# A nanobody interface on protein yippee-like

The chemical problem at this site on protein yippee-like, a eukaryotic protein, is that hydrophobic side chains lie among charged groups and exposed loop backbone. A binder must cover the former without stranding the latter. All structures and binding effects here are model predictions, and experiments might show otherwise.

Target sequence: MEDLVGPRLYSCFNCRNHVSLHDDIISKAFQGRNGRAFLFSHAMNISVGPKEDRHLITGLHTVADIYCGDCREVLGWKYVRAYEASQKYKEGKFIFEKAKIVKENW

Starting nanobody: QVQLVESGGGLVQAGGSLRLSCAASGSVSSIRVMGWYRQAPGKERELVAAIYIGDGTTYYADSVKGRFTISRDNAKNTVYLQMNSLKPEDTAVYYCAAGINNVEFSYWGQGTQVTVSS

A model of the two together, with the target as the first chain:
């Protein structure tokens, strides 16, 4: 008898490629370009775009957009560097915009 | 199109106070965030303060917390920066900024000089 319980997943809204885990959420209190966003400690099956500096409401950051590995939709961004000390906990972490991901295996 | 016009800059002694204003015009209904960045010679622009237009949530740079206050006049599409306990390190060009999404600033004023003397 197999008793398999998989993790709660988030998938690309467009092609259902698995991109992150519910258990990897650091914070749900973020904003994305298209509404709410979640900060994740890890991402899977994505590609990282060019780094660029942006003047965010929380200060200067270096970020890179992240793309679905299969369909190439933009799903959010990776924080590469934060220039404010209070924001450095974001470095290396991933934003997924809520509108760009769907729940899977819930 | 959003236009931003700053006012209120000037020369002030250390320990003094100054109030900056920024009036937005044009497509003001599209503005989601407003704030202030500053740039000292030879440095990157750095955040001073920001305010989310929807719920009034504010953000401050660590270097100005407790000394500076951002506020907004909802009726006039104007934000203010009250700067108290000014230090020579606060000397910079202060730029008003606005954004049309909830994340980043993309419209900038021409800047106003603030000089804090010892």
């Amino acid at each position: 008898m197999e008793d398999l319980v998989g993790p709660r997943l988030y998938s690309c809204f467009n092609c259902r490629n698995h991109v992150s885990l519910h258990d990897d959420i650091i914070s749900k209190a973020f904003q994305g370009r298209n509404g709410r966003a979640f900060l994740f400690s890890h991402a899977m099956n994505i590609s990282v775009g060019p780094k660029e500096d942006r003047h965010l409401i929380t200060g200067l950051h270096t970020v890179a957009d992240i793309y679905c590995g299969d369909c190439r939709e933009v799903l959010g961004w990776k924080y590469v560097r934060a220039y404010e000390a209070s924001q450095k906990y974001k470095e290396g972490k991933f934003i997924f915009e809520k509108a760009k991901i769907v729940k899977e295996n819930w | 199109q959003v236009q931003l016009v700053e006012s209120g800059g000037g020369l002030v002694q250390a320990g003094g106070s100054l109030r900056l204003s920024c009036a937005a015009s044009g497509s003001v209904s599209s503005i989601r965030v407003m704030g202030w960045y500053r740039q000292a010679p030879g440095k990157e622009r750095e955040l001073v303060a920001a305010i989310y237009i929807g719920d009034g949530t504010t953000y401050y740079a660590d270097s100005v917390k407790g000394r500076f206050t951002i506020s907004r006049d909802n009726a006039k599409n104007t934000v203010y920066l009250q700067m108290n306990s000014l230090k020579p390190e606060d000397t910079a060009v202060y730029y008003c900024a606005a954004g049309i999404n909830n994340v980043e600033f993309s419209y900038w004023g021409q800047g106003t000089q603030v000089t804090v003397s010892s």

Residues are numbered sequentially along each chain, not by an antibody scheme. Mutations always refer to the binder, and each design is built on the running best, initially the starting nanobody.

## The binding loops around target I57

If the binder is mutated by V33L, Y52W and F105Y, it is predicted to bind much less strongly. Originally, V33 in CDR1 rests on target I57, Y52 in CDR2 grazes target Q31, and F105 in CDR3 covers target L56 and I57 while pairing its backbone with target H55. The variant has no reliable pose. All three side chains grow, so crowding is plausible.

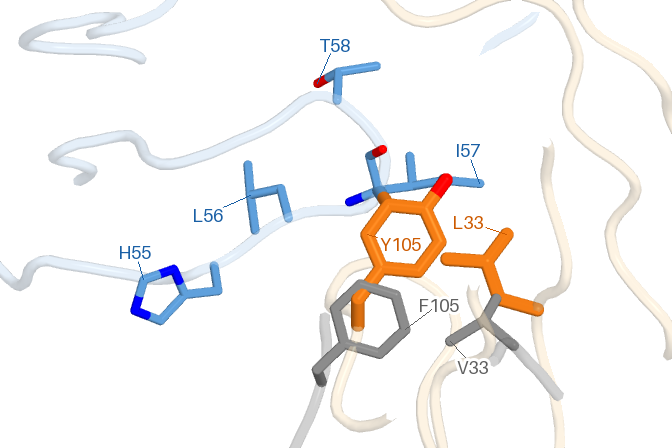
F105Y and V33L beside target H55, L56, I57 and T58, with old side chains gray, new ones orange and target residues blue. Throughout, dashed lines are the polar contacts of just the one model drawn; the description keeps to bonds found in a majority of the models.

Together, A50S, N101S and F105Y render the binder far less potent in the prediction. A50 in CDR2 lies against target I57, whereas N101 in CDR3 only brushes target R33. No convincing complex emerges. The hydroxyls added at 50 and 105 may suit their hydrophobic surroundings poorly.

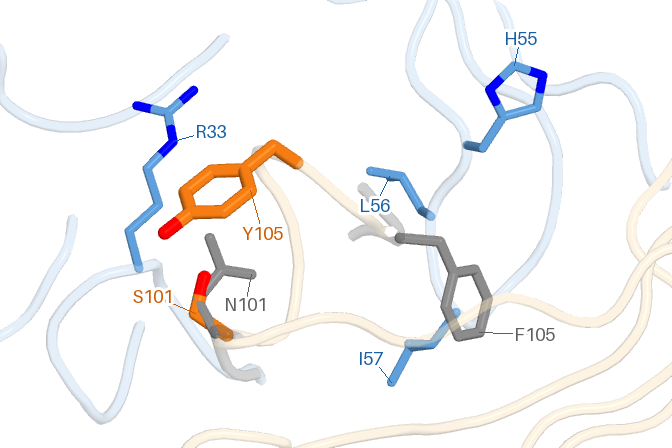
F105Y and N101S, laid onto the earlier pose, near target R33, H55, L56 and I57.

With V33A, N102D and F105M, the binder may well bind more avidly, as modelled, and this design becomes the running best. A33 still touches target I57, and flexible M105 covers target L56 and I57, though the backbone bond to H55 lapses. Where N102 merely leaned on target Q31, D102 meets target F30 and hydrogen-bonds to the backbone of Q31, both through its side chain and backbone to backbone. Binder R32 also bonds to the backbone of target A29, while the framework releases target L60 and relieves a like-charge approach between binder E46 and target E84. No single mutation can take the credit.

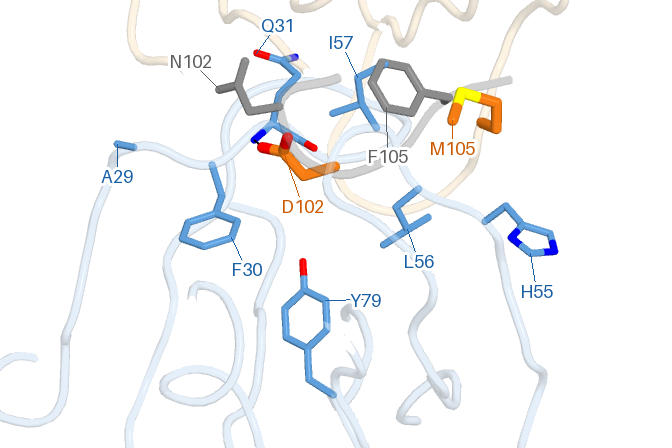
N102D and F105M near target F30, Q31, L56 and I57, with the old binder laid onto the new pose.

## CDR1 and CDR3 along the target's A29–R33 loop

Next to the running best, the M34L, G35S, D102P variant binds far worse in the model. Neither CDR1 position had a steady target contact, but proline at 102 lacks both a carboxylate and a backbone NH, which could undo the bonds to target Q31. The pose becomes uncertain.

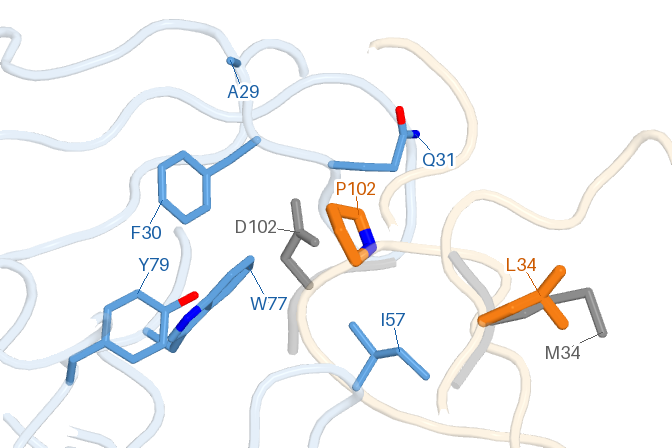
D102P and M34L, laid onto the earlier pose, with target A29, F30, Q31 and I57.

The A33Q, N101R, E104T variant is expected to bind much less tightly than the running best. A33 sat against target I57, N101 against target Q31 and G32, and E104 in a salt bridge with target R33. The variant cannot be placed reliably. A larger polar group beside the isoleucine, or a new positive charge near the arginine, might be responsible.

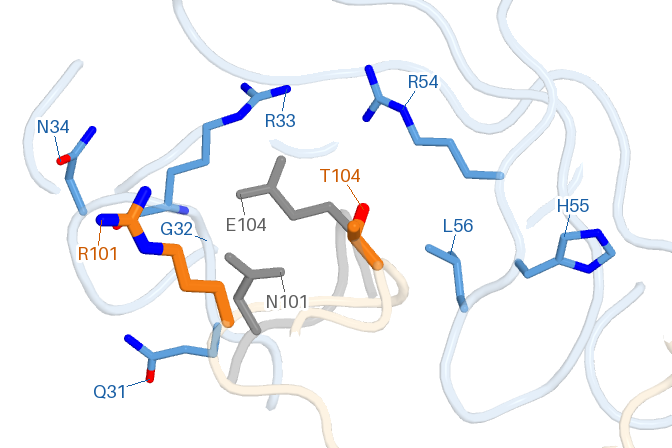
E104T and N101R, laid onto the earlier pose, near target Q31, G32, R33 and R54.

If the binder receives R32Q, N101S and M105S, its predicted binding is far weaker. The mutations shorten the residues that meet target A29, Q31 and G32 and the hydrophobic pair L56 and I57. No dependable pose remains, perhaps partly because serine covers that pair poorly.

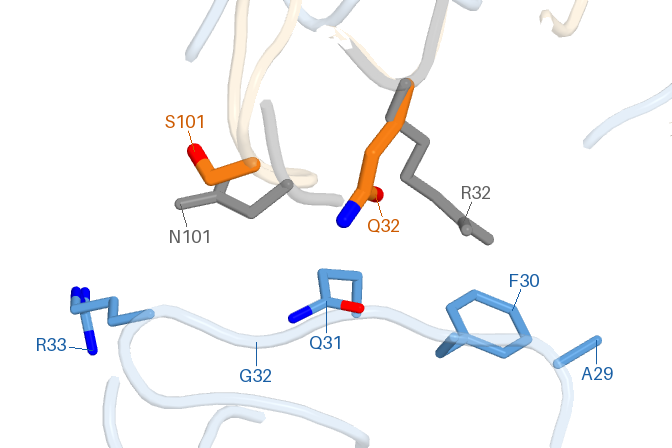
N101S and R32Q, laid onto the earlier pose, along target A29 to R33.

A33I, A97I and D102V render the binder much less potent by prediction, with no settled pose. Isoleucine adds bulk at 33, against target I57, and at 97, a CDR3 position without steady target contact. Valine at 102 cannot offer a side-chain hydrogen bond to target Q31. Either crowding or lost polarity could matter.

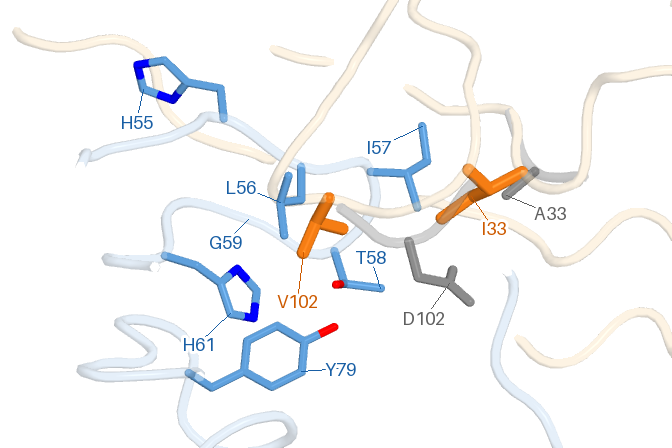
D102V and A33I, laid onto the earlier pose, with target L56, I57, T58 and Y79.

With D102E, V103L and M105Y, the binder may well bind far less avidly, and the model finds no trustworthy arrangement. Glutamate keeps the charge at 102 but may overreach the backbone of target Q31. Bulk also increases at 103, which touched target R33 and W77, and at 105, over target L56 and I57.

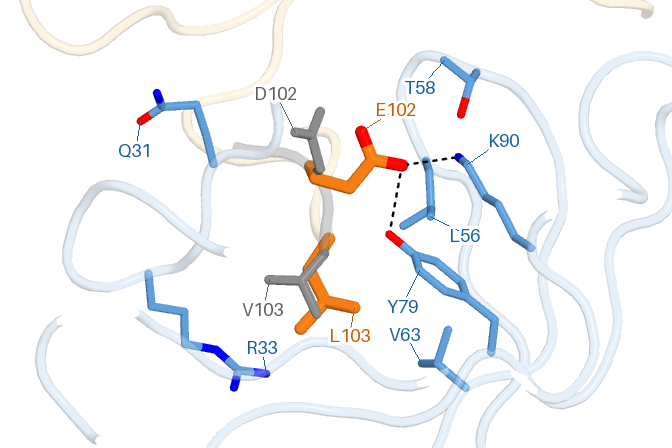
D102E and V103L near target Q31, R33, L56 and V63.

## Binder position 102 and target Q31

Next to the running best, the D102Y variant is predicted to bind worse. Tyrosine still leans on target Q31, but the hydrogen bonds and the contact with target F30 disappear, as do binder R32's contacts with that loop. A new backbone bond between binder V103 and target I57 apparently does not compensate.

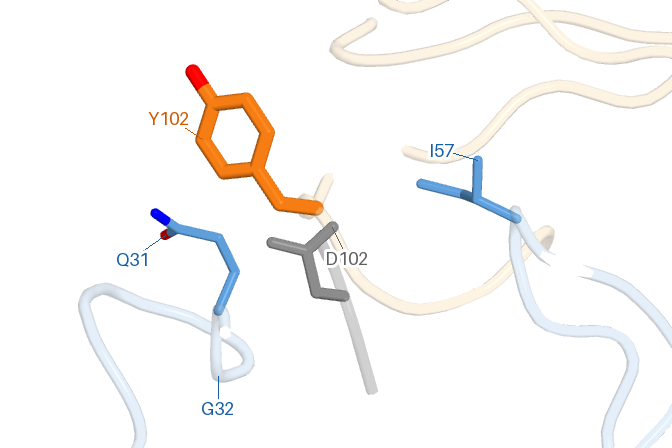
D102Y near target Q31, G32 and I57, with the old binder laid onto the new pose.

The D102P variant should, by computation, bind much less tightly than the running best. Proline alone is enough to leave the pose unresolved. This supports the inference that position 102 needs to hydrogen-bond with target Q31, although proline may also distort CDR3.

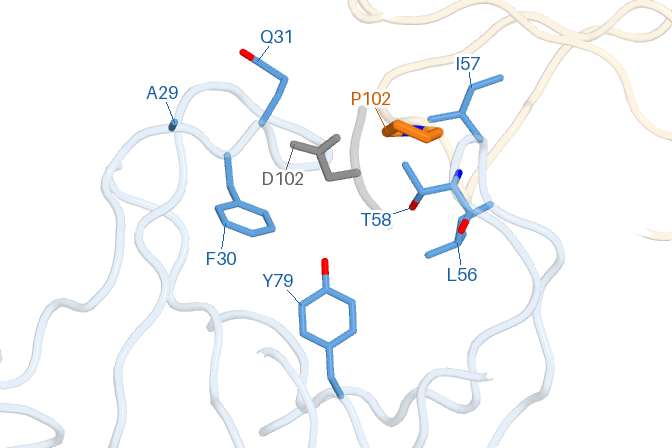
D102P, laid onto the earlier pose, with target A29, F30, Q31 and I57.

## CDR3 beside target R33 and R54

If I100T, N101D and V103L are introduced, the binder is expected to bind far less strongly. Position 100 loses only a glancing contact with target Q31. D101 stays against target Q31 and G32 and adds a bond to the backbone of target R33, while L103 meets target R33 and W77 as valine did. These contacts do not explain the decline.

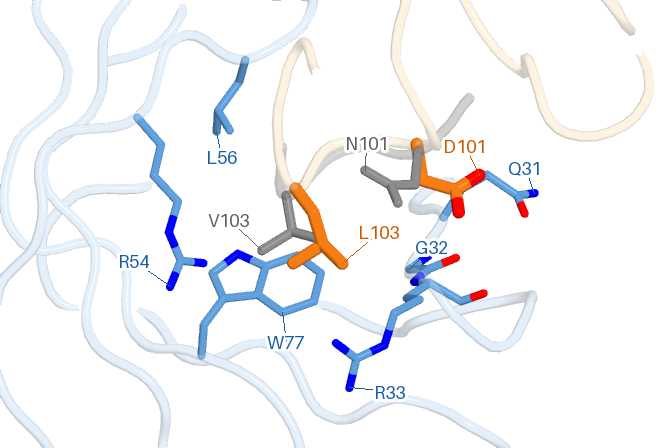
V103L and N101D near target Q31, G32, R33 and W77.

E104Q renders the binder far more potent in the prediction and joins the running best. Glutamate formed a salt bridge with target R33, whereas glutamine lies against target R54. An exposed ion pair may barely repay the cost of shedding water, so a neutral amide could be easier to accommodate. The contacts alone do not account for so large a gain.

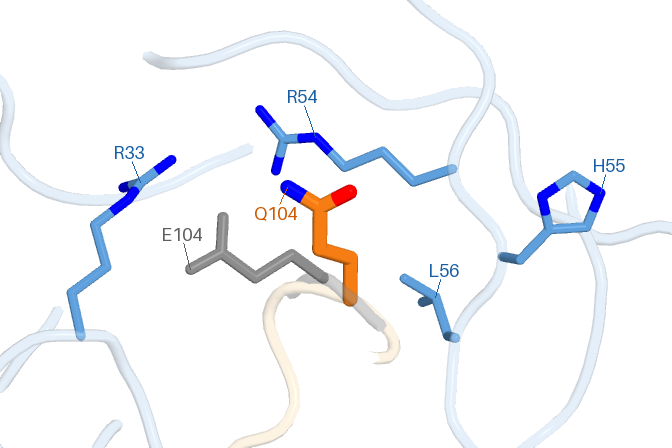
E104Q near target R33, R54, H55 and L56.

With R32Y, T58A and V103L, the binder may well bind about as before, according to the model, so the running best stands. Y32 keeps arginine's contacts with target Q31 and I57 but not its bond to target A29. L103 retains target R33 and W77 while leaving G32, and binder position 58 in CDR2 has no steady contact either way. Binder M105 also slips off target L56.

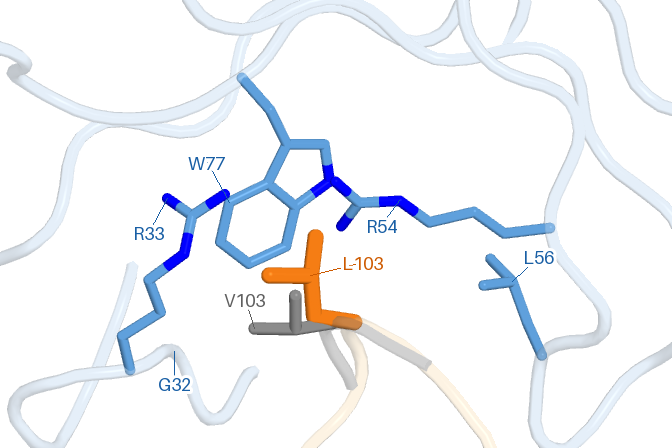
V103L near target G32, R33, R54 and W77.

## The surfaces around target I57 and W77

Next to the running best, the A50Q variant binds far worse in the prediction. Alanine's methyl group lay against target I57, and this lone mutation leaves no credible pose. Glutamine is probably too long or too polar for the space.

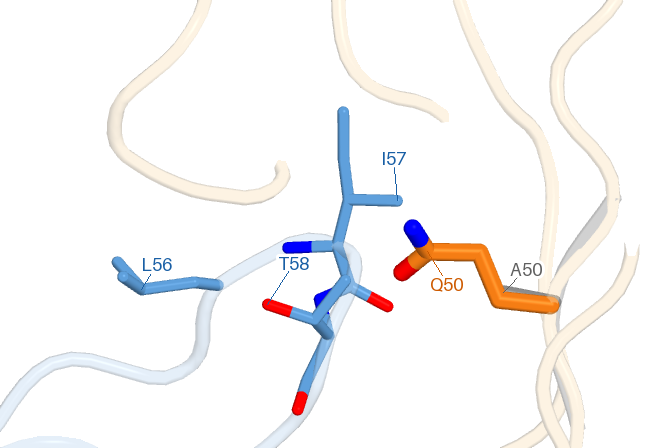
A50Q, laid onto the earlier pose, beside target L56, I57 and T58.

The R32Y, V103L, S106P variant should bind more tightly than the running best, as computed, and replaces it. Y32 again meets target Q31 and I57. L103 now reaches target R54 and V63 as well as R33 and W77, and its backbone bonds to R54. Binder N101 gains a bond to the backbone of target G32, while Q104 leaves target R54 and M105 loses a backbone bond to target H55. P106 has no steady target contact but may stiffen CDR3. The earlier design sharing R32Y and V103L gained nothing, which points to adding S106P or keeping binder T58.

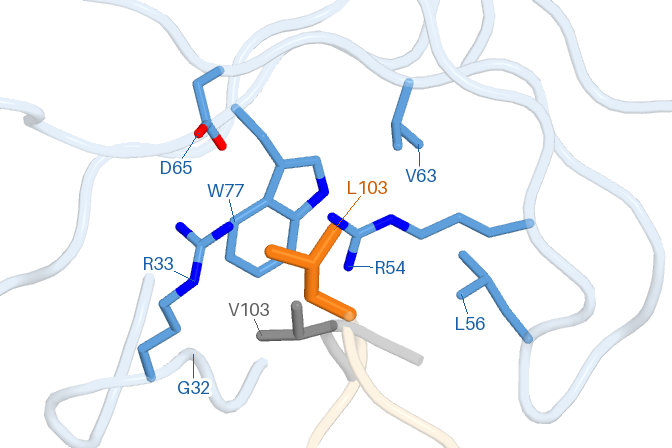
V103L among target R33, R54, V63 and W77.

If the binder is mutated by Y32T, A33R and D102G, it is predicted to bind much less strongly. The design removes the ring lying on target Q31 and I57, puts a long charged group beside I57, and strips away the side chain that bonds to Q31. Any of these could explain why no clear pose results.

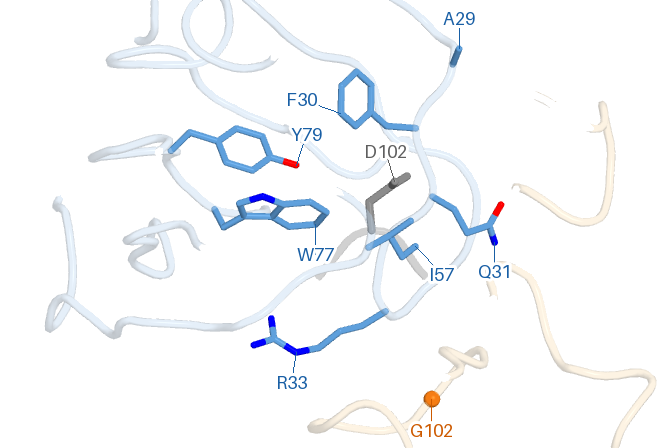
D102G, laid onto the earlier pose, with target A29, F30, Q31 and R33.

L103Y renders the binder neither appreciably more nor less potent in the model, and leucine is retained. Tyrosine preserves the contacts with target R33, R54, V63 and W77 and adds a hydrogen bond to target D65. The space evidently admits a ring, but the new bond may simply replace bonds to water.

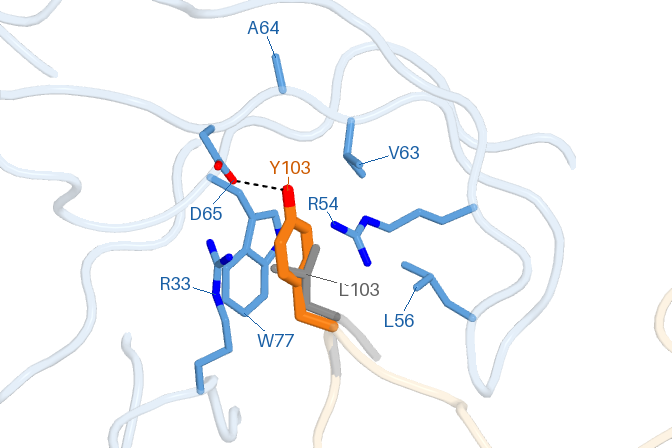
L103Y among target R33, R54, V63, D65 and W77.

## The interface as a whole

The best design overall carries R32Y, V33A, N102D, V103L, E104Q, F105M and S106P. Its interface is confidently modelled, and its predicted binding is far stronger than that of the starting nanobody.

Final nanobody: QVQLVESGGGLVQAGGSLRLSCAASGSVSSIYAMGWYRQAPGKERELVAAIYIGDGTTYYADSVKGRFTISRDNAKNTVYLQMNSLKPEDTAVYYCAAGINDLQMPYWGQGTQVTVSS

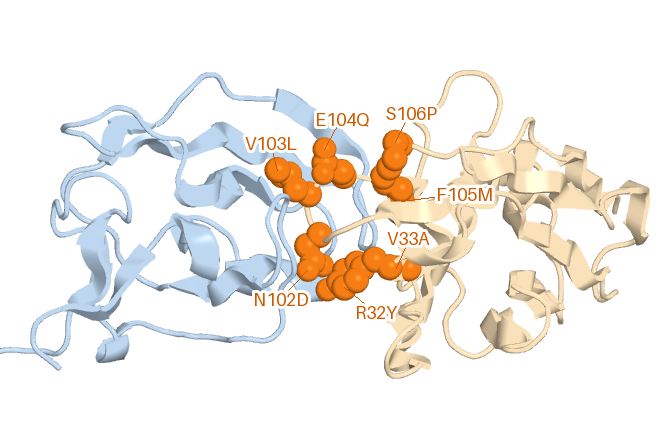
The final complex, with the target pale blue, the binder pale orange and side chains that differ from the start as orange spheres.

The predictions favor close hydrophobic cover of the target's H55–G59 segment. On the binder, this means small residues at 33 and 50, methionine at 105, and tyrosines at 32, 52 and 59, supported by the unmutated framework residues Y37, L47 and W108. In CDR3, they favor asparagine at 101 and aspartate at 102 to bond with the backbone of target G32 and Q31, leucine or tyrosine at 103 against target V63 and W77, and neutral glutamine at 104.

The clearest things to avoid are glutamine at 50, proline or tyrosine at 102, and glutamate at 104 despite its salt bridge. Bulk at 33 and hydroxyl-bearing residues at 105 also look unfavorable, though that evidence comes only from combined mutations.